Designing a minibinder against a bacterial anti-sigma factor antagonist

The chemical problem at this site was how to cover a greasy patch bordered by charged and polar groups. The target, a bacterial anti-sigma factor antagonist, presented valines, leucines and an isoleucine on its helices, alongside arginines, a lysine, a serine and an aspartate. Burying hydrocarbon generally pays, but taking water away from polar groups is costly unless they find new partners.

The target sequence was: MMFSKTVEGDAIRIEISGQLDSMTAPELRPSFEALLQENPKRIVLDLSGLRLIDSSGVGAIVSLFKQVRAAGGAFEVVGVQGQPRSIFQVLRLDRVFNIA

The starting binder, 66 residues long, was: SSPSVIDDEAFDELMDAAIEALKRLERLQRRLRESGEDSPELAEEIRQVLEYIARLQEILDKFADQ

Modelled complex:
């Protein structure tokens, strides 16, 4: 699982790739906490490199989303495909993350 | 669309319920694989969780369409 962060215009772009599950999701915690302390106005979460996700991984992303929204920020998800896309569709996360 | 968009708290609760249902489904599927045999009881539990997920999806779809 790999994580990267880039400032792109008025947004912070977060890339997560590989597998995001109960074994790897805890690795994101320090990075997500640091990100939230920046009080970002807009997050673009790029999941194009994510090949596998389970309920633990979804829970981590949803937790981040809720905290960004609570602080008044915008949050969107892009590039989701394959098994992660199927999981997002099952959970109807289209509306939550404004996925097309 | 319509001003019938649910508030964030109610939508969050539905979303959290869906995630918990998926977690339960994952655990049941793992138990079924580890059993190595047909288990009508586990199959029934999985079916019930899938029906519950389907009901949550219907509620969420209804709000997404408004």
């Amino acid at each position: 699982m790999m994580f990267s962060k880039t400032v792109e215009g008025d947004a912070i772009r977060i890339e997560i790739s590989g597998q995001l599950d109960s074994m790897t999701a805890p690795e994101l915690r320090p990075s997500f906490e640091a990100l939230l302390q920046e009080n970002p106005k807009r997050i673009v979460l790029d999941l194009s490199g994510l090949r596998l996700i389970d309920s633990s991984g979804v829970g981590a992303i949803v937790s981040l989303f809720k905290q960004v929204r609570a602080a008044g920020g915008a949050f969107e998800v892009v590039g989701v495909q394959g098994q992660p896309r199927s999981i997002f569709q099952v959970l109807r996360l289209d509306r939550v993350f404004n996925i097309a | 669309s319509s001003p019938s968009v649910i508030d964030d708290e109610a939508f969050d609760e539905l979303m959290d319920a869906a995630i918990e249902a998926l977690k339960r489904l994952e655990r049941l599927q793992r138990r079924l694989r580890e059993s190595g045999e047909d288990s009508p009881e586990l199959a029934e539990e999985i079916r019930q969780v899938l029906e519950y997920i389907a009901r949550l999806q219907e509620i969420l779809d209804k709000f997404a369409d408004q």

All structures and binding effects described here were computed, not measured.

On the binder's first helix, F11, M15, I19 and L22 covered the patch, D8, D12 and D16 paired with target R69 or K66, and E26 met target S55. On the second, Q57, L60 and D61 gathered around the target's loop residue R92. A script made each candidate by swapping binder residues in the working design, the best one so far.

The first candidate combined D16->E, K23->R and A43->L, and the predicted verdict was neutral for binding. Glutamate preserved the salt bridge to target K66, arginine only grazed target S55 as lysine had, and position 43 stayed off the interface. The starting binder remained the working design.

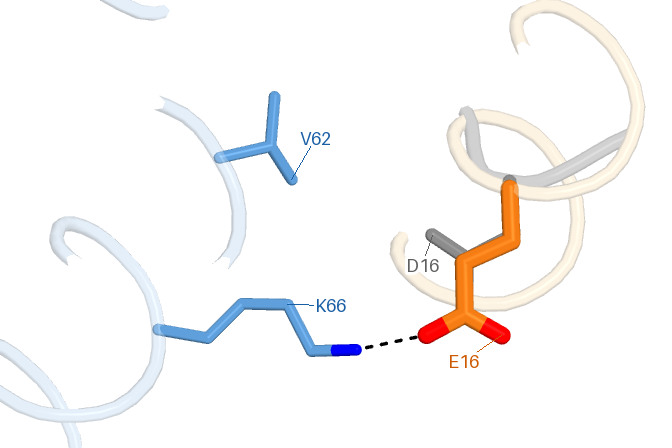
D16->E is shown near target V62 and K66, with the old side chain gray, the new one orange and target residues blue. Dashes in these pictures mark polar contacts in a single prediction; a bond that most other predictions lack is treated as absent in the text.

Set against the working design, L22->W was predicted to bind far more weakly. Leucine had rested against target S55, I87 and L91, and tryptophan reached target D54 and V58 as well. Touching more did not mean fitting better, perhaps because the large ring crowded the polar edge of the site.

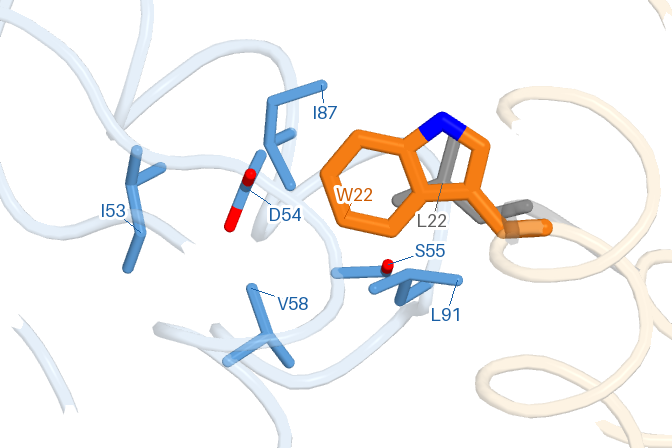
L22->W is shown with target D54, S55, V58, I87 and L91.

In the predictions, D16->F, E26->Q and L60->Y together appeared to compromise binding severely. The old residues had supplied a salt bridge to target K66, hydrogen bonds to target S55 and packing against target R92. The candidate could not be placed reliably, so its new contacts were unknown.

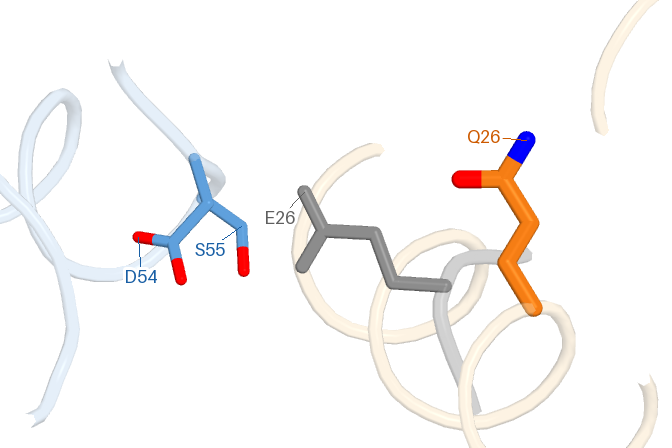
E26->Q is shown near target D54 and S55, with the candidate laid onto the earlier design's pose.

L22->Q was worth a look because it impaired predicted binding. Glutamine still touched target S55 and L91 but lost I87, and binder D8 lost its salt bridge to target R69. A polar amide was probably a poor substitute for leucine beside these hydrocarbon side chains.

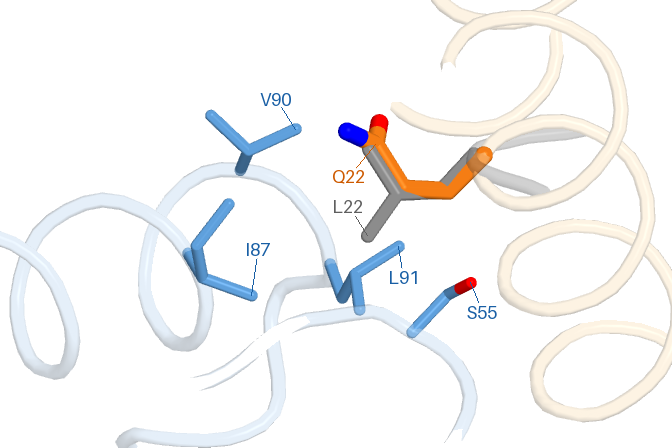
L22->Q is shown with target S55, I87, V90 and L91.

For V5->I, L22->I and E26->Q, the computed verdict was strongly destabilizing for binding. No dependable bound arrangement emerged. V5 had made no lasting contact, so suspicion fell on the two positions beside target S55, though their effects could not be separated.

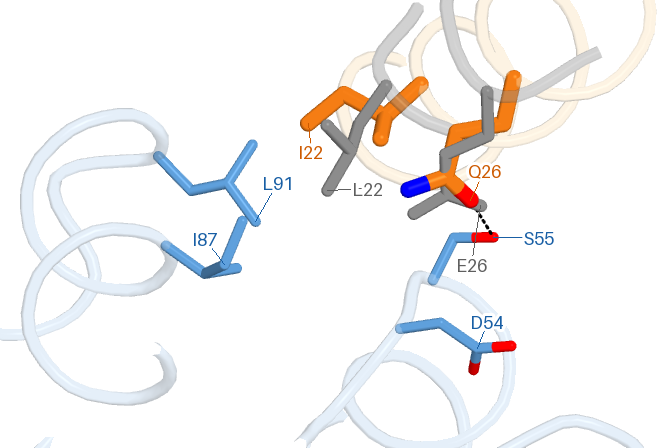
L22->I and E26->Q are shown with target D54, S55, I87 and L91.

Compared with the working design, E26->V alone gave far inferior predicted binding. Glutamate had hydrogen-bonded to both the backbone and side chain of target S55, which valine's side chain cannot do, and the binder's placement became uncertain. Those bonds apparently outweighed any repulsion from nearby target D54.

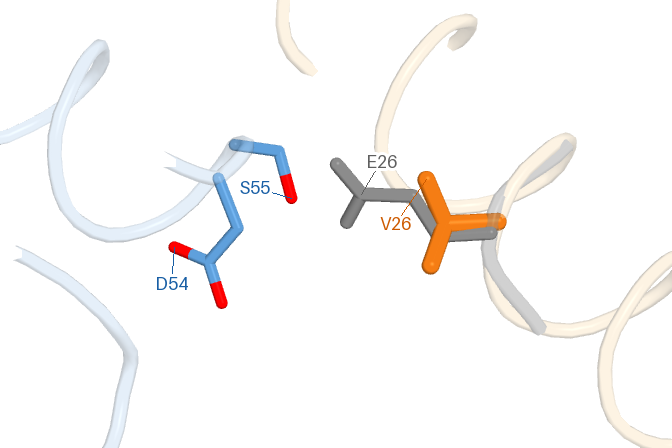
E26->V is shown beside target D54 and S55.

K23->L appeared to weaken modelled binding greatly. Both lysine and leucine merely brushed target S55 from the first helix, so the contacts did not explain the result.

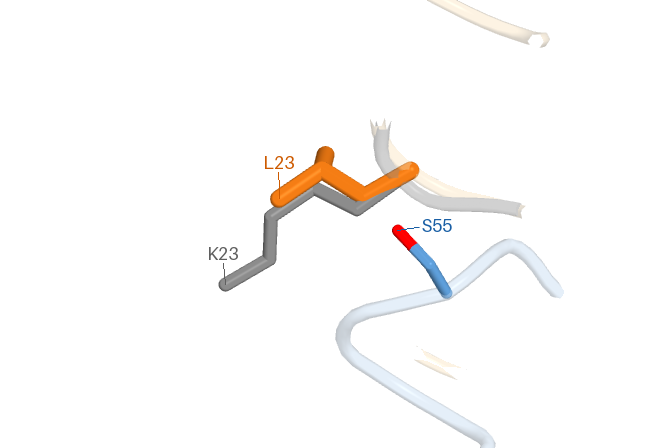
K23->L is shown beside target S55.

D8->W, D12->T and D61->E merited attention because together they sharply reduced predicted binding. Tryptophan lay against target F65 and R69, threonine against target K66, and glutamate kept the pairing with target R92. Both salt bridges to target R69 disappeared, however, and binder L22 left target L91. These losses plausibly outweighed a new bridge from binder D65 to target R95.

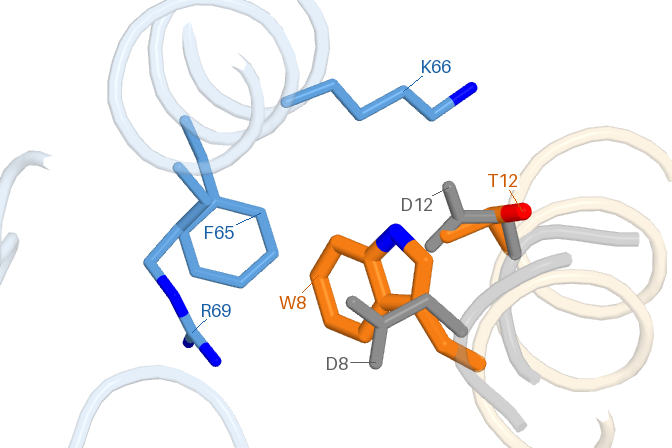
D8->W and D12->T are shown with target F65, K66 and R69.

The swap Q57->M drew a neutral verdict for predicted binding. Methionine gave up a hydrogen bond to the backbone of target V90, kept target R92 and reached target L91. Binder M15 gained packing while L22 and L60 lost some, suggesting an even trade, and the swap was not kept.

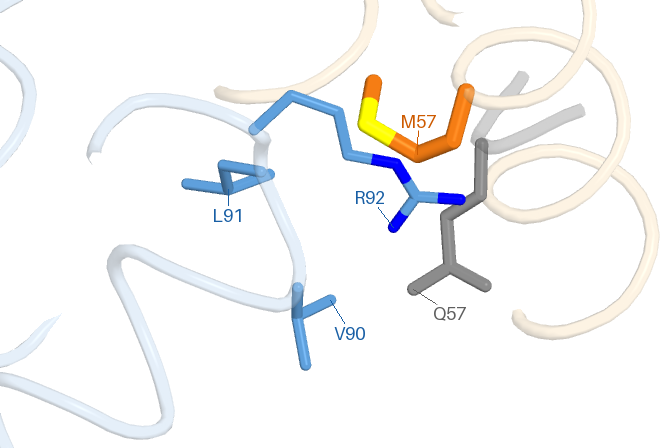
Q57->M is shown with target V90, L91 and R92.

Against the working design, the candidate with A18->R, L22->F and L60->Y was computed to bind far worse. Arginine gained a hydrogen bond to the backbone of target L91, which alanine had scarcely reached, but tyrosine lost leucine's contact with target R92. Phenylalanine extended to target D54 as tryptophan had, again suggesting, without proving, that rings suited position 22 poorly.

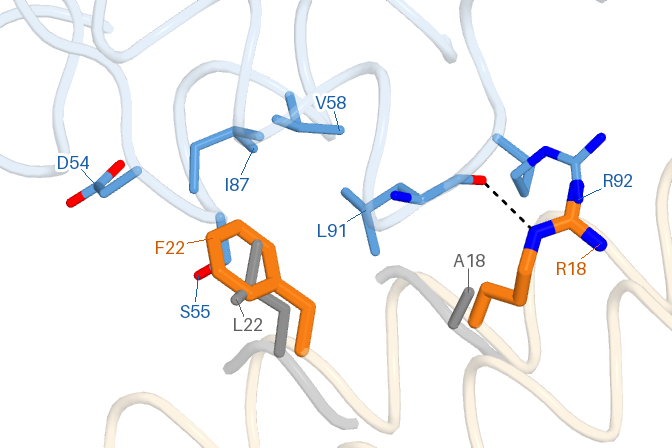
L22->F and A18->R are shown with target D54, S55, I87, L91 and R92.

By the calculations, E26->L appeared to compromise binding heavily. Leucine held no consistent contact where glutamate had hydrogen-bonded to target S55, and binder L22 lost touch with that serine too. As with valine, hydrocarbon seemed unable to replace a polar anchor.

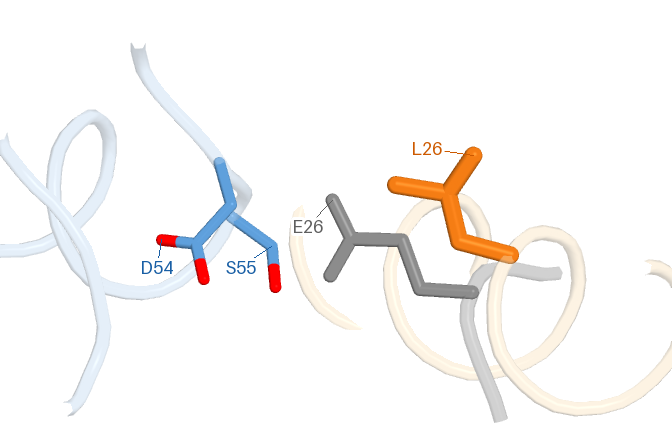
E26->L is shown beside target D54 and S55.

A64->F was worth a look because it improved predicted binding. Alanine, near the end of the second helix, had hardly reached target R95. Phenylalanine lay against both R95 and V96 of the target, and binder D65 gained a salt bridge to that arginine. The ring probably covered nonpolar surface that a methyl group had left exposed. This candidate became the working design.

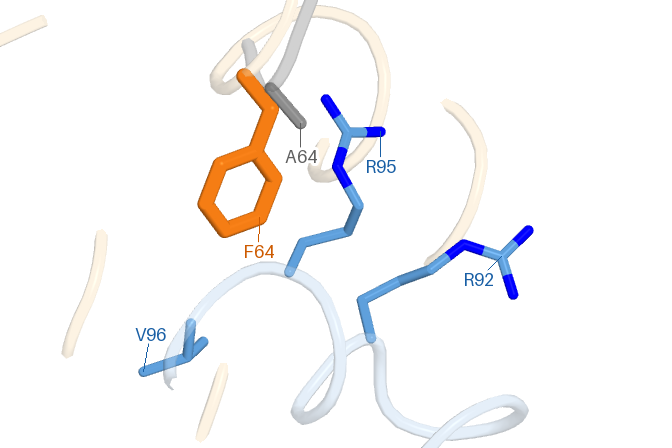
A64->F is shown with target R92, R95 and V96.

For F11->E, L22->W and D61->E, the predicted verdict was strongly destabilizing for binding. The old residues had contacted target V96, S55, L91 and R92, but the new complex was too uncertain to read. Putting a charge beside a valine and repeating the unfavorable tryptophan could both have contributed.

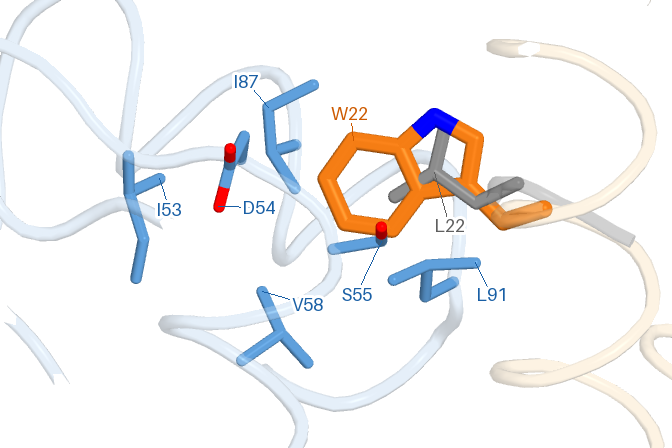
L22->W is shown among target D54, S55, V58, I87 and L91.

When F11->L, M15->L and D65->N were set against the working design, predicted binding was superior. Position 11 kept its contact with target V96, while position 15, which in the working design touched only target L93, now reached V96 too. Asparagine replaced the salt bridge to target R95 with a hydrogen bond. The leucines may have fitted the patch more snugly, but no swap could be credited alone. All three joined F64 in the working design.

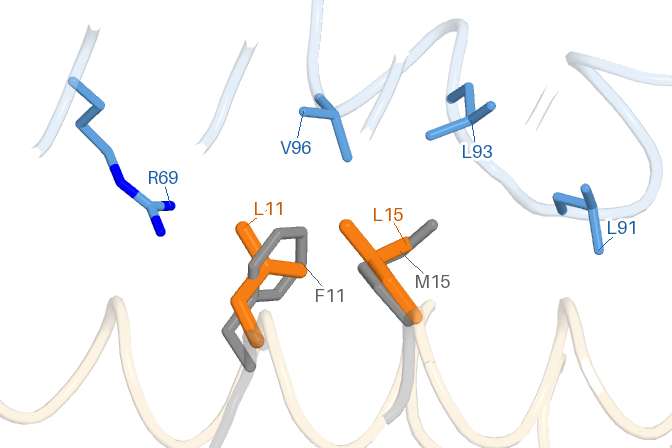
M15->L and F11->L are shown with target R69, L91, L93 and V96.

L15->A appeared to cause a large loss of predicted binding. Leucine had spanned target L93 and V96, whereas alanine held on to neither, presumably leaving a gap in the hydrophobic interface.

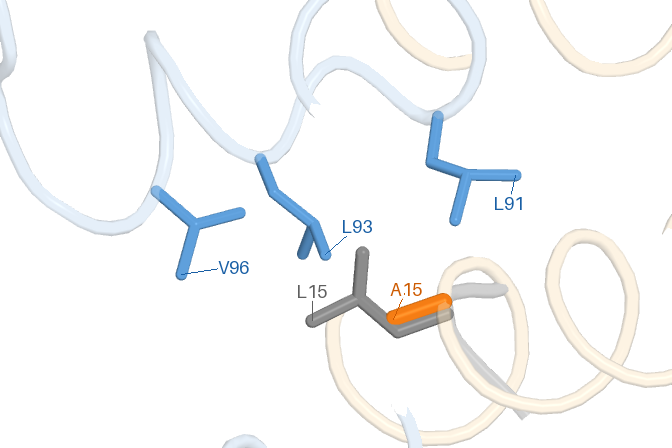
L15->A is shown with target L91, L93 and V96.

A18->L, F64->A and N65->Q deserved a look because together they impaired modelled binding. Leucine made fuller contact with target L91, but position 64 lost target V96 and a backbone hydrogen bond with target R95, and glutamine lost asparagine's bond to that arginine. The losses on the second helix likely outweighed the gain.

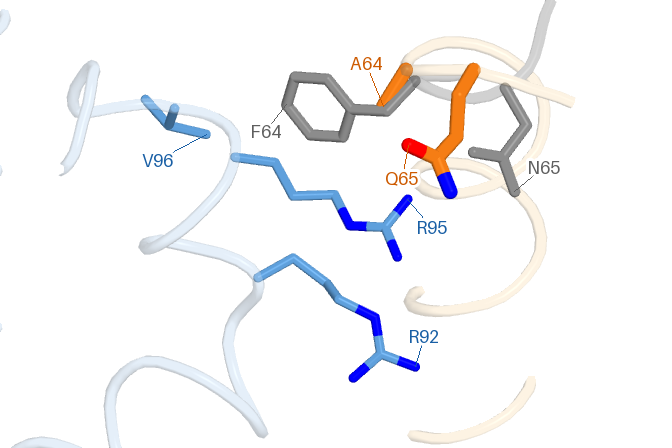
F64->A and N65->Q are shown with target R92, R95 and V96.

With D12->H, D16->Y and Q57->R, the computed verdict was a steep fall in binding. The rings found packing around target K66, but salt bridges to target R69 and K66 were gone. Arginine gave up the hydrogen bond to target V90 and brought positive charge close to target R92. Removing acids while adding a base probably suited this positive rim badly.

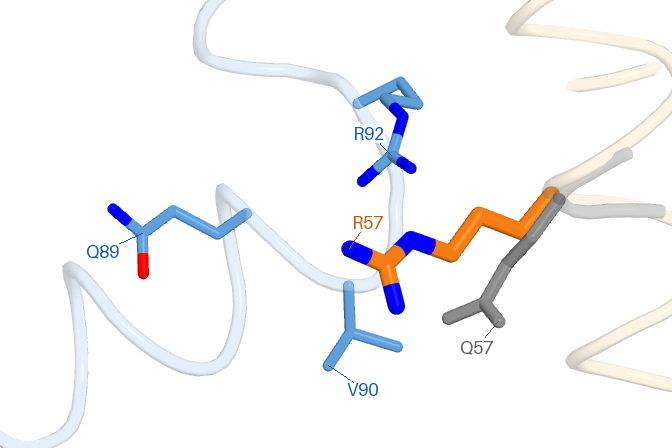
Q57->R is shown with target Q89, V90 and R92.

Beside the working design, the candidate with I19->V, E26->S and L60->F was inferior in predicted binding. Valine kept target G59 and V62 but lost V58, serine lost the hydrogen bonds to target S55, and phenylalanine stayed against target R92. Shorter reach at positions 19 and 26 was a plausible cause, although contacts also shifted elsewhere.

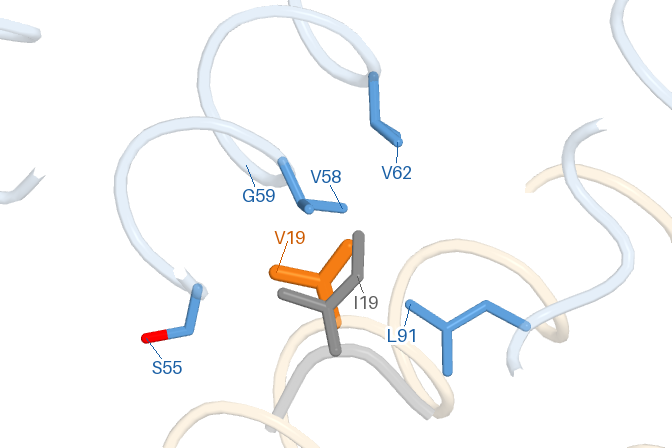
I19->V is shown with target S55, V58, G59, V62 and L91.

D12->Y appeared neutral for predicted binding and was not kept. Tyrosine stayed against target K66 and gained target F65, but the salt bridge to target R69 was lost, as was binder D8's packing there. Aromatic contact may have offset those losses.

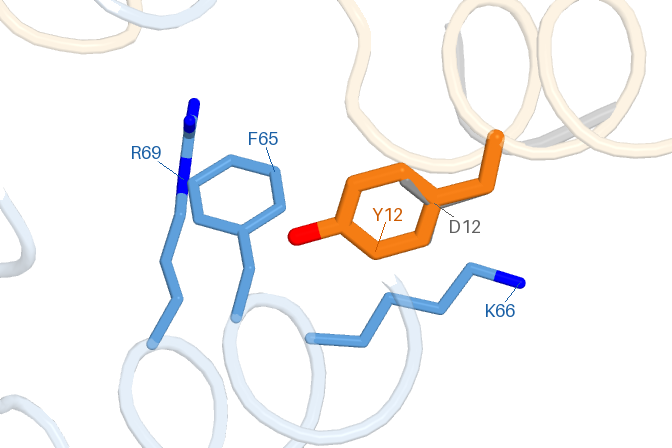
D12->Y is shown with target F65, K66 and R69.

The best design overall carried F11->L, M15->L, A64->F and D65->N. It was predicted to bind far better than the start, with a confidently modelled interface.

Its sequence was: SSPSVIDDEALDELLDAAIEALKRLERLQRRLRESGEDSPELAEEIRQVLEYIARLQEILDKFFNQ

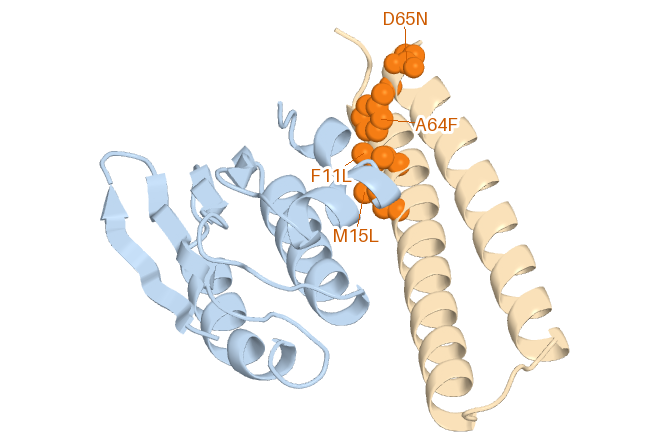
The whole final complex is shown with the target pale blue, the binder pale orange and side chains that differ from the start as orange spheres.

What, then, did this target want? The predictions favored a hydrophobic center of medium-sized side chains, with binder L11 and L15 over target V96 and L93, binder I19 over target V58 and V62, and binder L22 against target L91. Phenylalanine at binder position 64 extended that cover across target R95 and V96.

Around the center, they favored binder E26 hydrogen-bonded to target S55, and the best design kept acids at positions 8, 12, 16 and 61 facing target R69, K66 and R92. There was some latitude, since position 12 accepted tyrosine, 57 methionine and 65 asparagine. The predictions argued against shrinking binder position 15 to alanine, putting a large ring or an amide at 22, placing hydrocarbon at 26, removing several rim acids at once and, for reasons the contacts left unclear, replacing K23 with leucine.